Replacements in an antibody Fv against a PilZ domain-containing protein

The covered surface was a set of strands and neighbouring loops on a PilZ domain-containing protein from Electrothrix. Isoleucine and valine side chains lay among acidic residues, with an arginine in one of the loops. All structures and changes in binding described here were predicted by computation, and none was measured.

Target sequence: MVDDSRFRKQDRVKLRGYIADITDGIYEYDAIVEDVSFEGLCLTDMSNKFAVEKKIYTAVIVGGPDADSYKLQVQPRWVRRHGDFIEVGFTVIRSPTKWKRFIRELIPKKGTVGMEGEWEHCSNLSVW

Starting Fv: VH: EVQLLESGGGLVQPGGSLRLTCATSGFSSDRDVYSWVRQAPGKGLEWVSSYLIRDSTAYYADSVKGRFTISRDNSKSTLSLHMNSLRAEDSALYFCAKGYLLVNGRAVIKSWGQGTLVTVSS VL: DIQMTQSPSTLSASVGDRVTITCRASQSISKALAWYQQKPGKAPKLLIYTATTLRSGVPSRFSGSGSGTEFTLTISSLQPDDFATYYCQHESVSPSTFGQGTKVEIK

The two are predicted to dock like this:
């Protein structure tokens, strides 16, 4: 059993008005951003045809008042199924400096780990 | 990929009515926007109507306002366009589309169906 | 209501050409503009949104630029798959106005 205190204390921020598209170079998938952290990204409203594979995908995140965009390299870590759609948790493998700055400005300063946002566990998720 | 499947097109007389249906996914986020977009033969794309899931608000192009009604039945995962008082200029291929809200009043269409043909002719 | 005007209406080009399509809005729309590609008998496909953001999976030869009232779609080196009609659209829930389209044809 893994102690989930690190997930409960991780600085995660729910985002509204952010959307994503994601590709493996062959297939494209649409998604909505649910939440973010420094190292993590949760996407929802994804097609249940998305094969959750341990490979690197390109994700483009867009949103906010100025419609800023961010190009990320991400790797799936868990999936939660909701019938017609899935939620997928990703680790952010590579990100531009402007993404890292964006995340730092979203997450409350020092001592706020676990005050906002949380990491959801799916019953089908391998815990690590 | 969201799968969108339109149906209900056909031949109808001027002044007649028709109901288009679009099968959508069983789940809709409060950030989802559904739209009808039409394309007359050999012509460009024309936005017809949009439906915002968040507050069940419907929007219409001026050319169809008062004649067309967009609605969604969440229990059957269907989007409908009820078209009344049809005119020859309403003849077009009608696409169902799904998009997402970026900020208030702004949306991006990401997924399109293949369309259903409406012909208004005597 | 905001009107979207594309130019040119038709463009003849050869494989390898740099292609530029312009879309003008009657009022400032900031970066609220999308570009679509449509091939005969097919549904439109989103290429670029928010004026400059390439959708994942769209080839890097496509690029978008502009803000305010004037926007450009550029194909840096035209490929056979790029012969199609292109539409701009104001990214609005109401009205979601499209340009009249630009057909890119083989020379």
């Amino acid at each position: 059993m893994v102690d989930d205190s690190r997930f409960r204390k991780q600085d995660r921020v729910k985002l509204r008005g952010y959307i994503a598209d994601i590709t493996d170079g062959i297939y494209e998938y649409d998604a909505i951003v649910e939440d973010v952290s420094f190292e993590g990204l949760c996407l929802t409203d994804m097609s249940n045809k998305f094969a959750v594979e341990k490979k690197i995908y390109t994700a483009v995140i867009v949103g906010g008042p100025d419609a800023d965009s961010y190009k990320l390299q991400v790797q799936p870590r868990w999936v939660r199924r909701h019938g017609d759609f899935i939620e997928v948790g990703f680790t952010v493998i590579r990100s531009p400096t402007k993404w890292k700055r964006f995340i730092r400005e979203l997450i409350p300063k020092k001592g706020t780990v676990g005050m906002e946002g949380e990491w959801e566990h799916c019953s089908n998720l391998s815990v690590w | 990929e969201v799968q969108l499947l339109e149906s209900g097109g056909g031949l109808v007389q001027p002044g007649g009515s028709l109901r288009l249906t679009c099968a959508t996914s069983g789940f809709s986020s409060d950030r989802d926007v559904y739209s009808w977009v039409r394309q007359a033969p050999g012509k460009g794309l024309e936005w017809v109507s949009s439906y915002l899931i968040r507050d069940s608000t419907a929007y219409y192009a001026d050319s169809v306002k008062g004649r067309f009604t967009i609605s969604r039945d969440n229990s059957k995962s269907t989007l409908s366009l009820h078209m009344n008082s049809l005119r020859a200029e309403d003849s077009a291929l009608y696409f169902c589309a799904k998009g997402y809200l970026l900020v208030n009043g702004r949306a991006v269409i990401k997924s399109w169906g293949q369309g259903t043909l409406v012909t208004v002719s005597s | 209501d905001i009107q979207m005007t594309q130019s040119p209406s038709t463009l003849s080009a050869s494989v390898g050409d740099r292609v530029t399509i312009t879309c003008r809005a009657s009022q400032s729309i900031s970066k609220a503009l999308a570009w679509y590609q449509q091939k005969p008998g097919k549904a439109p496909k989103l290429l670029i949104y928010t004026a400059t953001t390439l959708r994942s999976g769209v080839p890097s030869r496509f690029s978008g630029s502009g803000s305010g009232t004037e926007f450009t779609l550029t194909i840096s080196s035209l490929q056979p798959d790029d012969f199609a009609t292109y539409y701009c659209q104001h990214e609005s829930v109401s009205p979601s106005t499209f340009g009249q389209g630009t057909k890119v044809e083989i020379k």

Numbering runs sequentially along each chain and follows no antibody scheme. Binder residues are marked heavy or light, and all others belong to the target. The starting Fv was the first working design.

The first mutant was heavy F27→L in CDR-H1, where the phenylalanine rested against target F85. Its predicted affinity fell below that of the working design. No reliable pose emerged, so the loss of aromatic packing was only a possible explanation. The phenylalanine stayed.

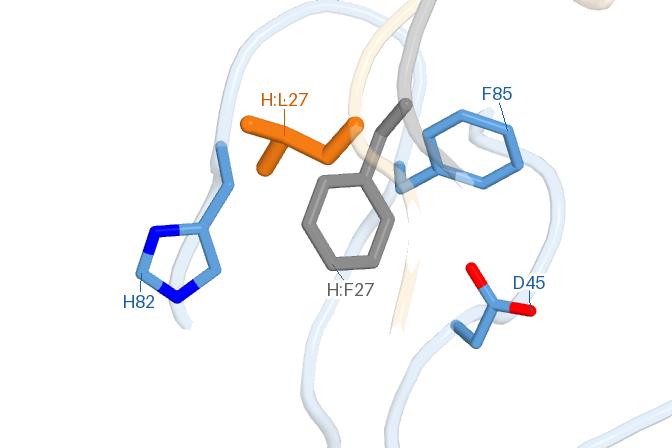
Heavy F27→L with target D45, H82 and F85, showing the old side chain in gray, the new one in orange and target residues in blue. The close-ups each come from a single predicted structure, whose polar contacts are dashed; some don't hold up in repeat predictions, and the text doesn't count them.

Heavy V108→N replaced a CDR-H3 valine that lay against target I19, on a strand. In modelled binding, this mutant badly underperformed the working design and was dropped. It could not be placed with confidence, but a polar amide was probably a poor partner for the isoleucine's hydrocarbon surface.

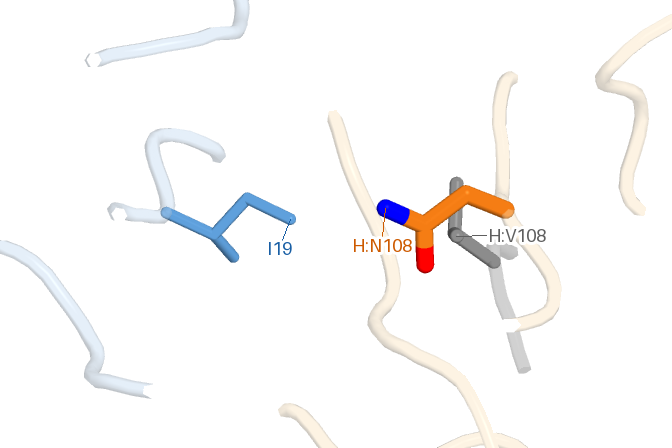
Heavy V108→N beside target I19.

Heavy K98→R altered the base of CDR-H3, where the lysine formed a salt bridge with target D45. With this replacement, the Fv was expected to bind far less tightly, so the lysine remained. The new contacts were uncertain. Since arginine preserves the positive charge, the result suggested that its longer reach or broader head did not fit.

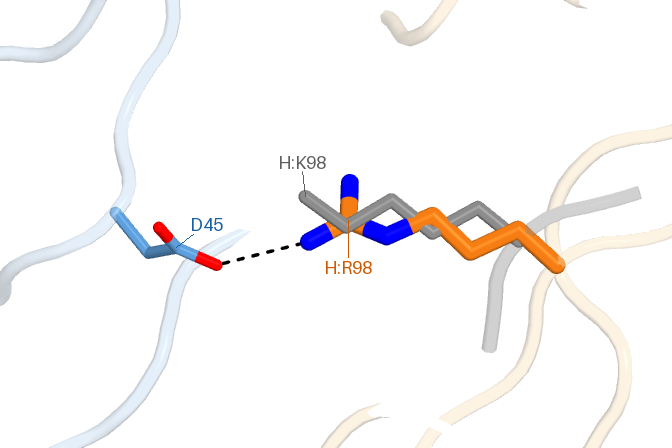
Heavy K98→R beside target D45.

Heavy Y100→D exchanged a CDR-H3 tyrosine that covered target I19 and I32 and hydrogen-bonded to D45. The model estimated that binding was greatly diminished, and it gave no dependable pose. Aspartate probably left the isoleucines uncovered while bringing negative charge near D45. The tyrosine was retained.

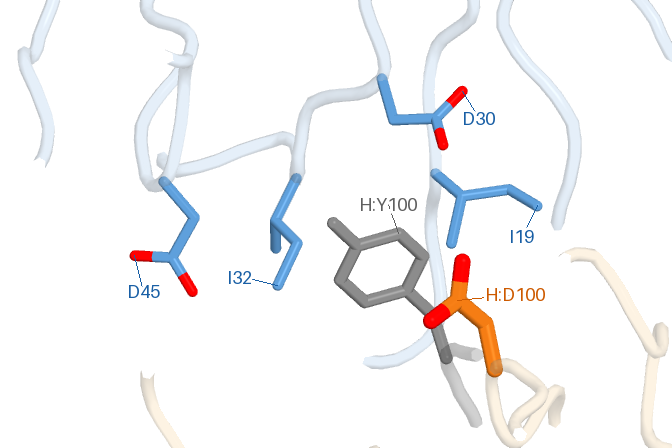
Heavy Y100→D with target I19, D30, I32 and D45.

Heavy D30→Q changed a CDR-H1 aspartate that was paired with target R16 in a salt bridge. The prediction was a regression from the working design, which stood unchanged. The mutant's position on the target was unresolved, although neutral glutamine would presumably have given up the charge attraction to R16.

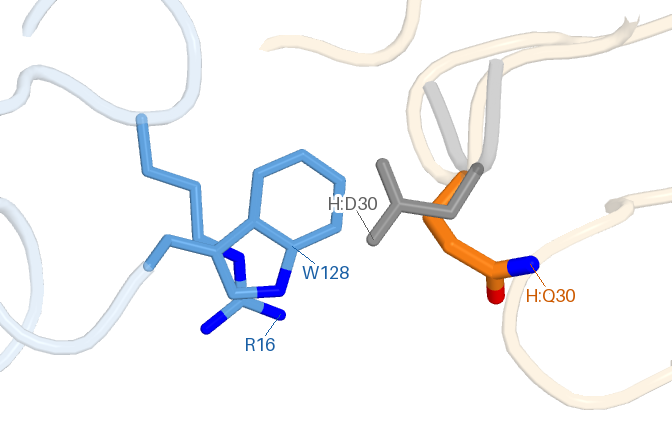
Heavy D30→Q with target R16 and W128.

Heavy R31→D reversed the charge at the next position. The arginine had hydrogen-bonded to the backbone of target L15 and V33, packed against I32 and formed a salt bridge with E34, while sitting near the positive R16. Following the replacement, predicted binding was greatly enhanced, and this mutant became the working design.

The aspartate only grazed target R16, G17 and I32, so relief of charge repulsion seemed a likelier cause than close contact. The surroundings shifted too. Heavy S28 gained a hydrogen bond to D45 and took over from heavy F27 against F85, heavy R54 came near R16, and heavy K110 lost its hydrogen bond to the A20 backbone.

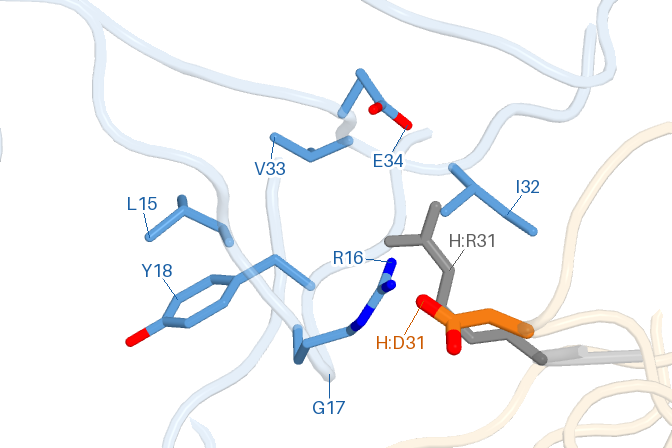
Heavy R31→D with target L15, R16, G17, I32, V33 and E34.

Light R55→K replaced a CDR-L2 arginine that formed a salt bridge with target D30. Computed affinity stayed about level with the working design, and the replacement was not adopted. The lysine bridged both D21 and D30, but heavy K110 and light Y49 lost contacts with D21, so gains and losses may have cancelled.

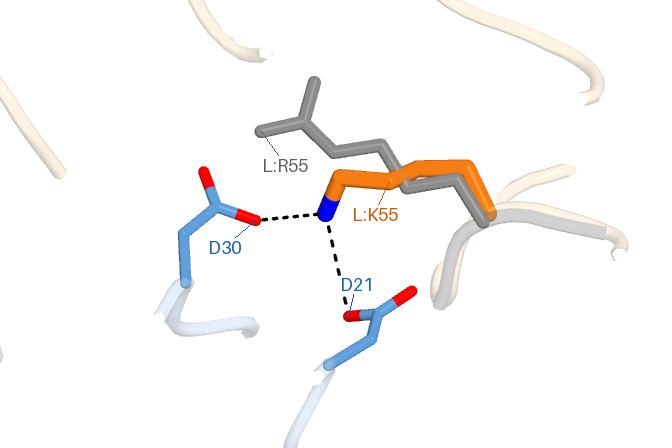
Light R55→K with target D21 and D30.

The next mutant combined heavy S28→P/heavy L101→Y/light R55→F. The serine had hydrogen-bonded to target D45 and touched F85, the CDR-H3 leucine had brushed G17, and the arginine had paired with D30. Its modelled binding fell far short of the working design's, and it was discarded without yielding a trustworthy pose. Proline lacks serine's hydroxyl and phenylalanine cannot form a salt bridge, but no single replacement could be blamed.

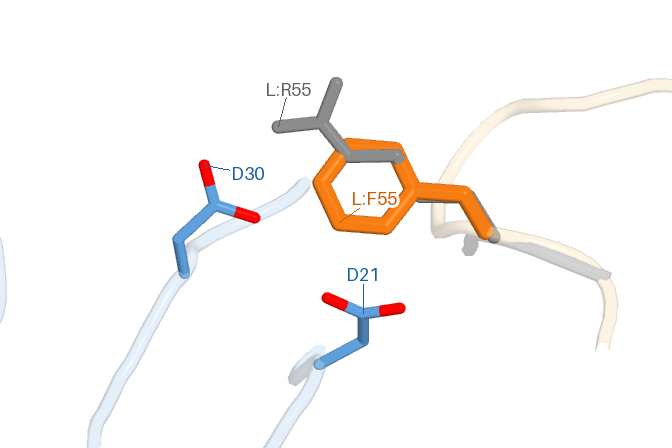
Light R55→F with target D21 and D30, the mutant overlaid on the earlier design's pose.

Heavy S56→G/heavy V103→Q/light R55→K followed. The CDR-H2 serine had no consistent target contact, the CDR-H3 valine lay against G64, and the arginine still paired with D30. With these replacements the Fv was expected to bind more tightly, and all three entered the working design.

The glutamine kept the G64 contact and added a hydrogen bond to the backbone of target R16. The lysine again bridged D21 and D30, while the glycine found no regular partner. Since light R55→K alone had made little difference, the gain probably involved one or both heavy replacements, though their shares could not be separated.

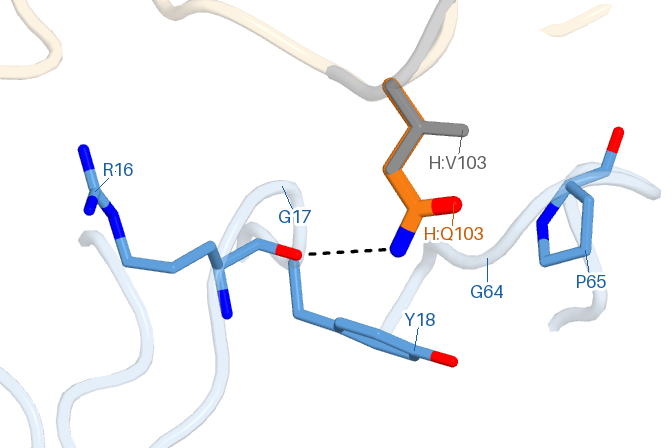
Heavy V103→Q with target R16, G17, Y18, G64 and P65.

Heavy L101→P replaced the CDR-H3 leucine, now in glancing contact with target G17 and I19. The model estimated that binding was essentially unchanged, and the leucine stayed. Proline packed against I32 and heavy S28 against D45, but heavy Y100 lost its hydrogen bond and packing with D45. This looked like a roughly even trade.

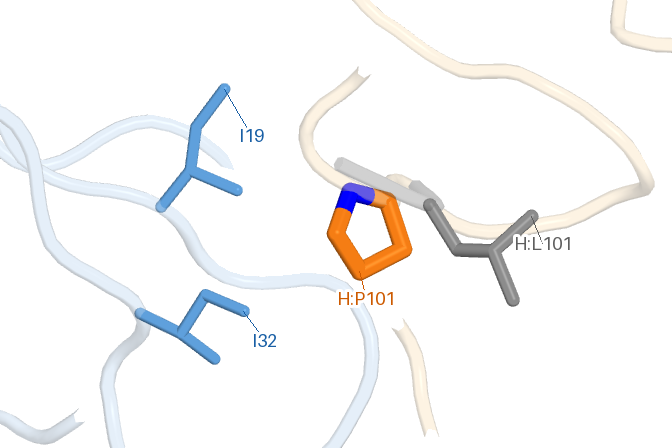
Heavy L101→P with target I19 and I32.

Heavy D31→R put the original arginine back in CDR-H1, where the aspartate by now formed a salt bridge with target R16. The computed result was a step down from the working design, so the aspartate was kept. Arginine recovered its contacts with I32, the V33 backbone and E34, but again placed positive charge beside R16. Taken together, the two directions of this swap suggested that matching the charge of R16 mattered more than those contacts.

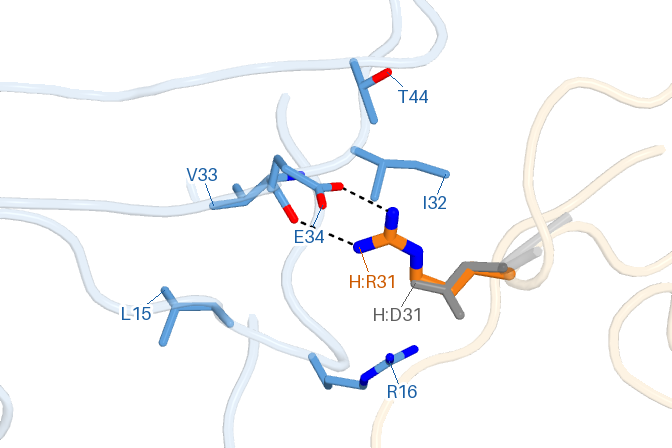
Heavy D31→R with target R16, I32, V33 and E34.

Light S56→P changed a CDR-L2 serine that touched target D21, T23 and E28 and hydrogen-bonded to D21 through its own backbone. Following the replacement, predicted binding was reduced, and the serine remained. Proline still touched D21 and T23, but the hydrogen bond and the E28 contact disappeared, as did the packing of light K55 against D21. Proline has no backbone NH to donate, which probably contributed.

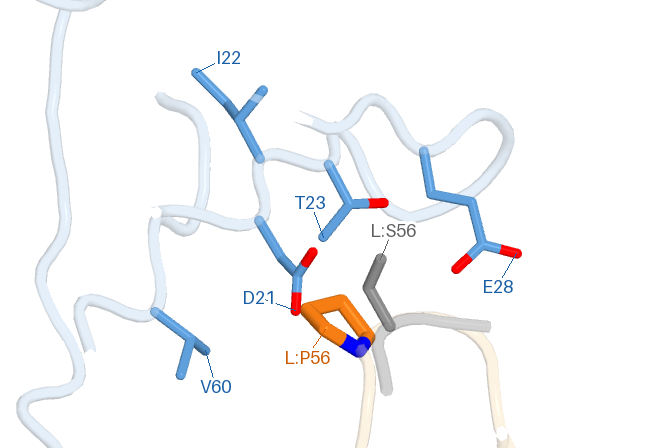
Light S56→P with target D21, T23 and E28.

Light T50→M lengthened a CDR-L2 side chain that sat against target V62 and A67. Predicted affinity sank below that of the working design, and the mutant was set aside. Methionine touched the same residues, while heavy R106 gained a hydrogen bond to the P65 backbone and heavy Y100 lost contact with A31. These changes did not clearly explain the decline.

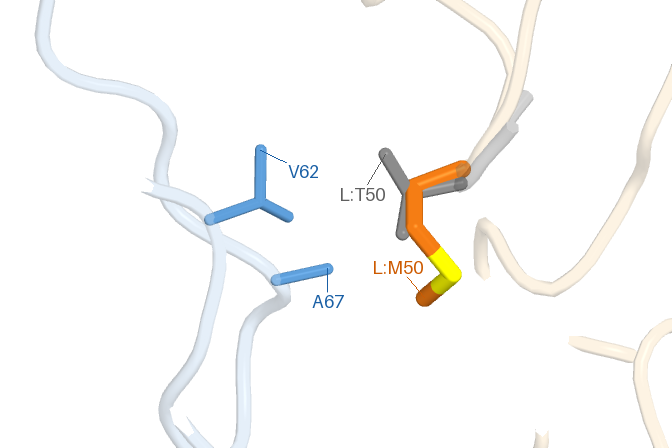
Light T50→M with target V62 and A67.

Heavy D32→Y replaced a CDR-H1 aspartate lying near target D45, which is also negative. In modelled binding, the mutant outperformed the working design and took its place. Tyrosine packed against I32 and D45 and hydrogen-bonded to D45, plausibly turning a repulsion into a favorable contact. Elsewhere, heavy N104 gained a hydrogen bond to the P65 backbone, while packing was lost between heavy S29 and D45, light Y49 and I19, and light T53 and V62.

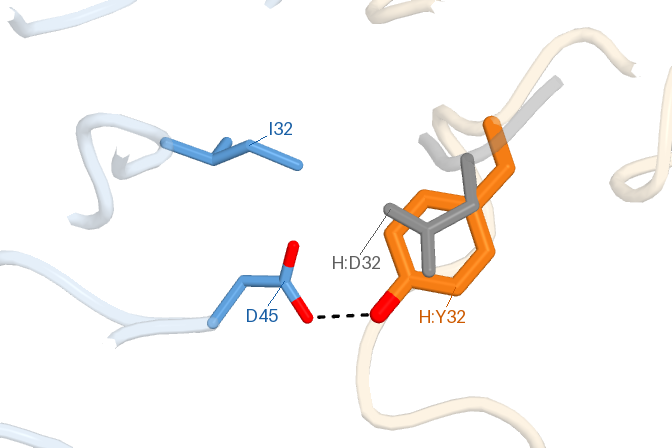
Heavy D32→Y with target I32 and D45.

Heavy R106→K/heavy V108→L/light K31→Y altered CDR-H3 and CDR-L1 together. The arginine had skimmed target A67, the valine had rested on I19, and the lysine had packed against A67. This Fv was expected to bind far less tightly and was not carried forward.

Heavy K106 only grazed P65 and A67, heavy L108 scarcely met I19, and light Y31 had no stable contact. Heavy Y100 also lost its packing with D30, A31 and D45. The larger leucine may have unsettled CDR-H3, but its effect was not isolated from the other replacements.

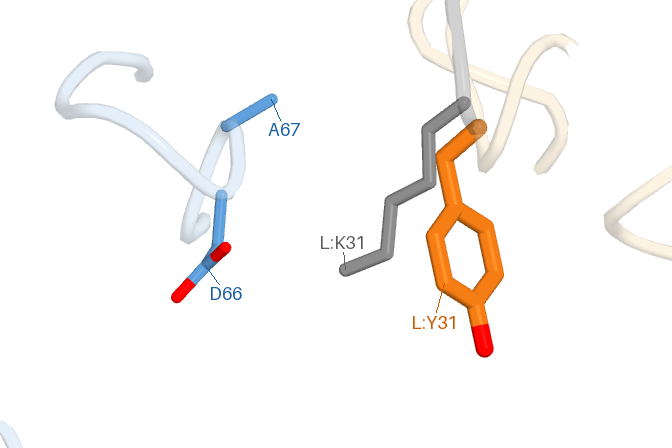
Light K31→Y with target D66 and A67.

The best design overall carried heavy R31→D/heavy D32→Y/heavy S56→G/heavy V103→Q/light R55→K. Its interface was modelled with confidence, and its predicted binding was far better than that of the starting Fv.

Final Fv: VH: EVQLLESGGGLVQPGGSLRLTCATSGFSSDDYVYSWVRQAPGKGLEWVSSYLIRDGTAYYADSVKGRFTISRDNSKSTLSLHMNSLRAEDSALYFCAKGYLLQNGRAVIKSWGQGTLVTVSS VL: DIQMTQSPSTLSASVGDRVTITCRASQSISKALAWYQQKPGKAPKLLIYTATTLKSGVPSRFSGSGSGTEFTLTISSLQPDDFATYYCQHESVSPSTFGQGTKVEIK

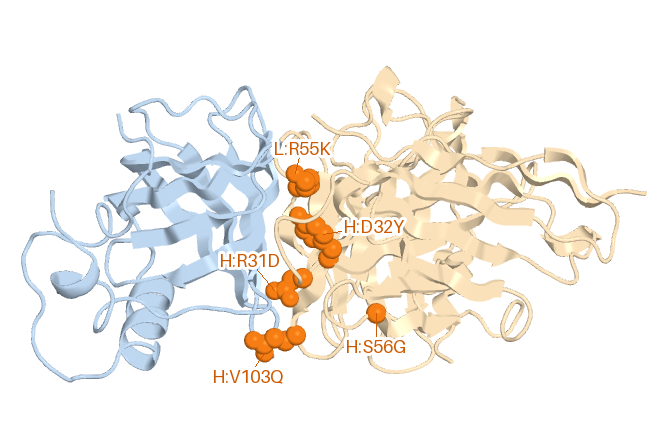
The whole final complex, with the target in pale blue, the binder in pale orange and side chains that differ from the start as orange spheres.

The predictions favored a binder that covered the target's hydrophobic strand residues and complemented the charges around them. At the center, aromatic heavy Y100 and aliphatic heavy L102 and heavy V108 covered target I19, with heavy Y100 and heavy Y32 over I32. Target D45 was best served by lysine at heavy 98 and hydrogen-bonding side chains at heavy 28, 32 and 100. Near target R16, aspartates were preferred at heavy 30 and 31.

Along the acidic D21 and D30 stretch, lysine and arginine did about equally well at light 55, supported by heavy K110 and by hydrogen bonds from light Y49 and the backbone of light S56. Compact light T50 suited V62 and A67. Polar heavy Q103 and heavy N104 met the loop holding G64 and P65, though neither was tested alone.

The predictions argued against positive charge at heavy 31, negative charge at heavy 32 or 100, asparagine at heavy 108, proline at light 56 and methionine at light 50. Even the conservative heavy K98→R and heavy F27→L were disfavored in the starting Fv, suggesting that this surface needs side chains of suitable shape as well as suitable charge and polarity.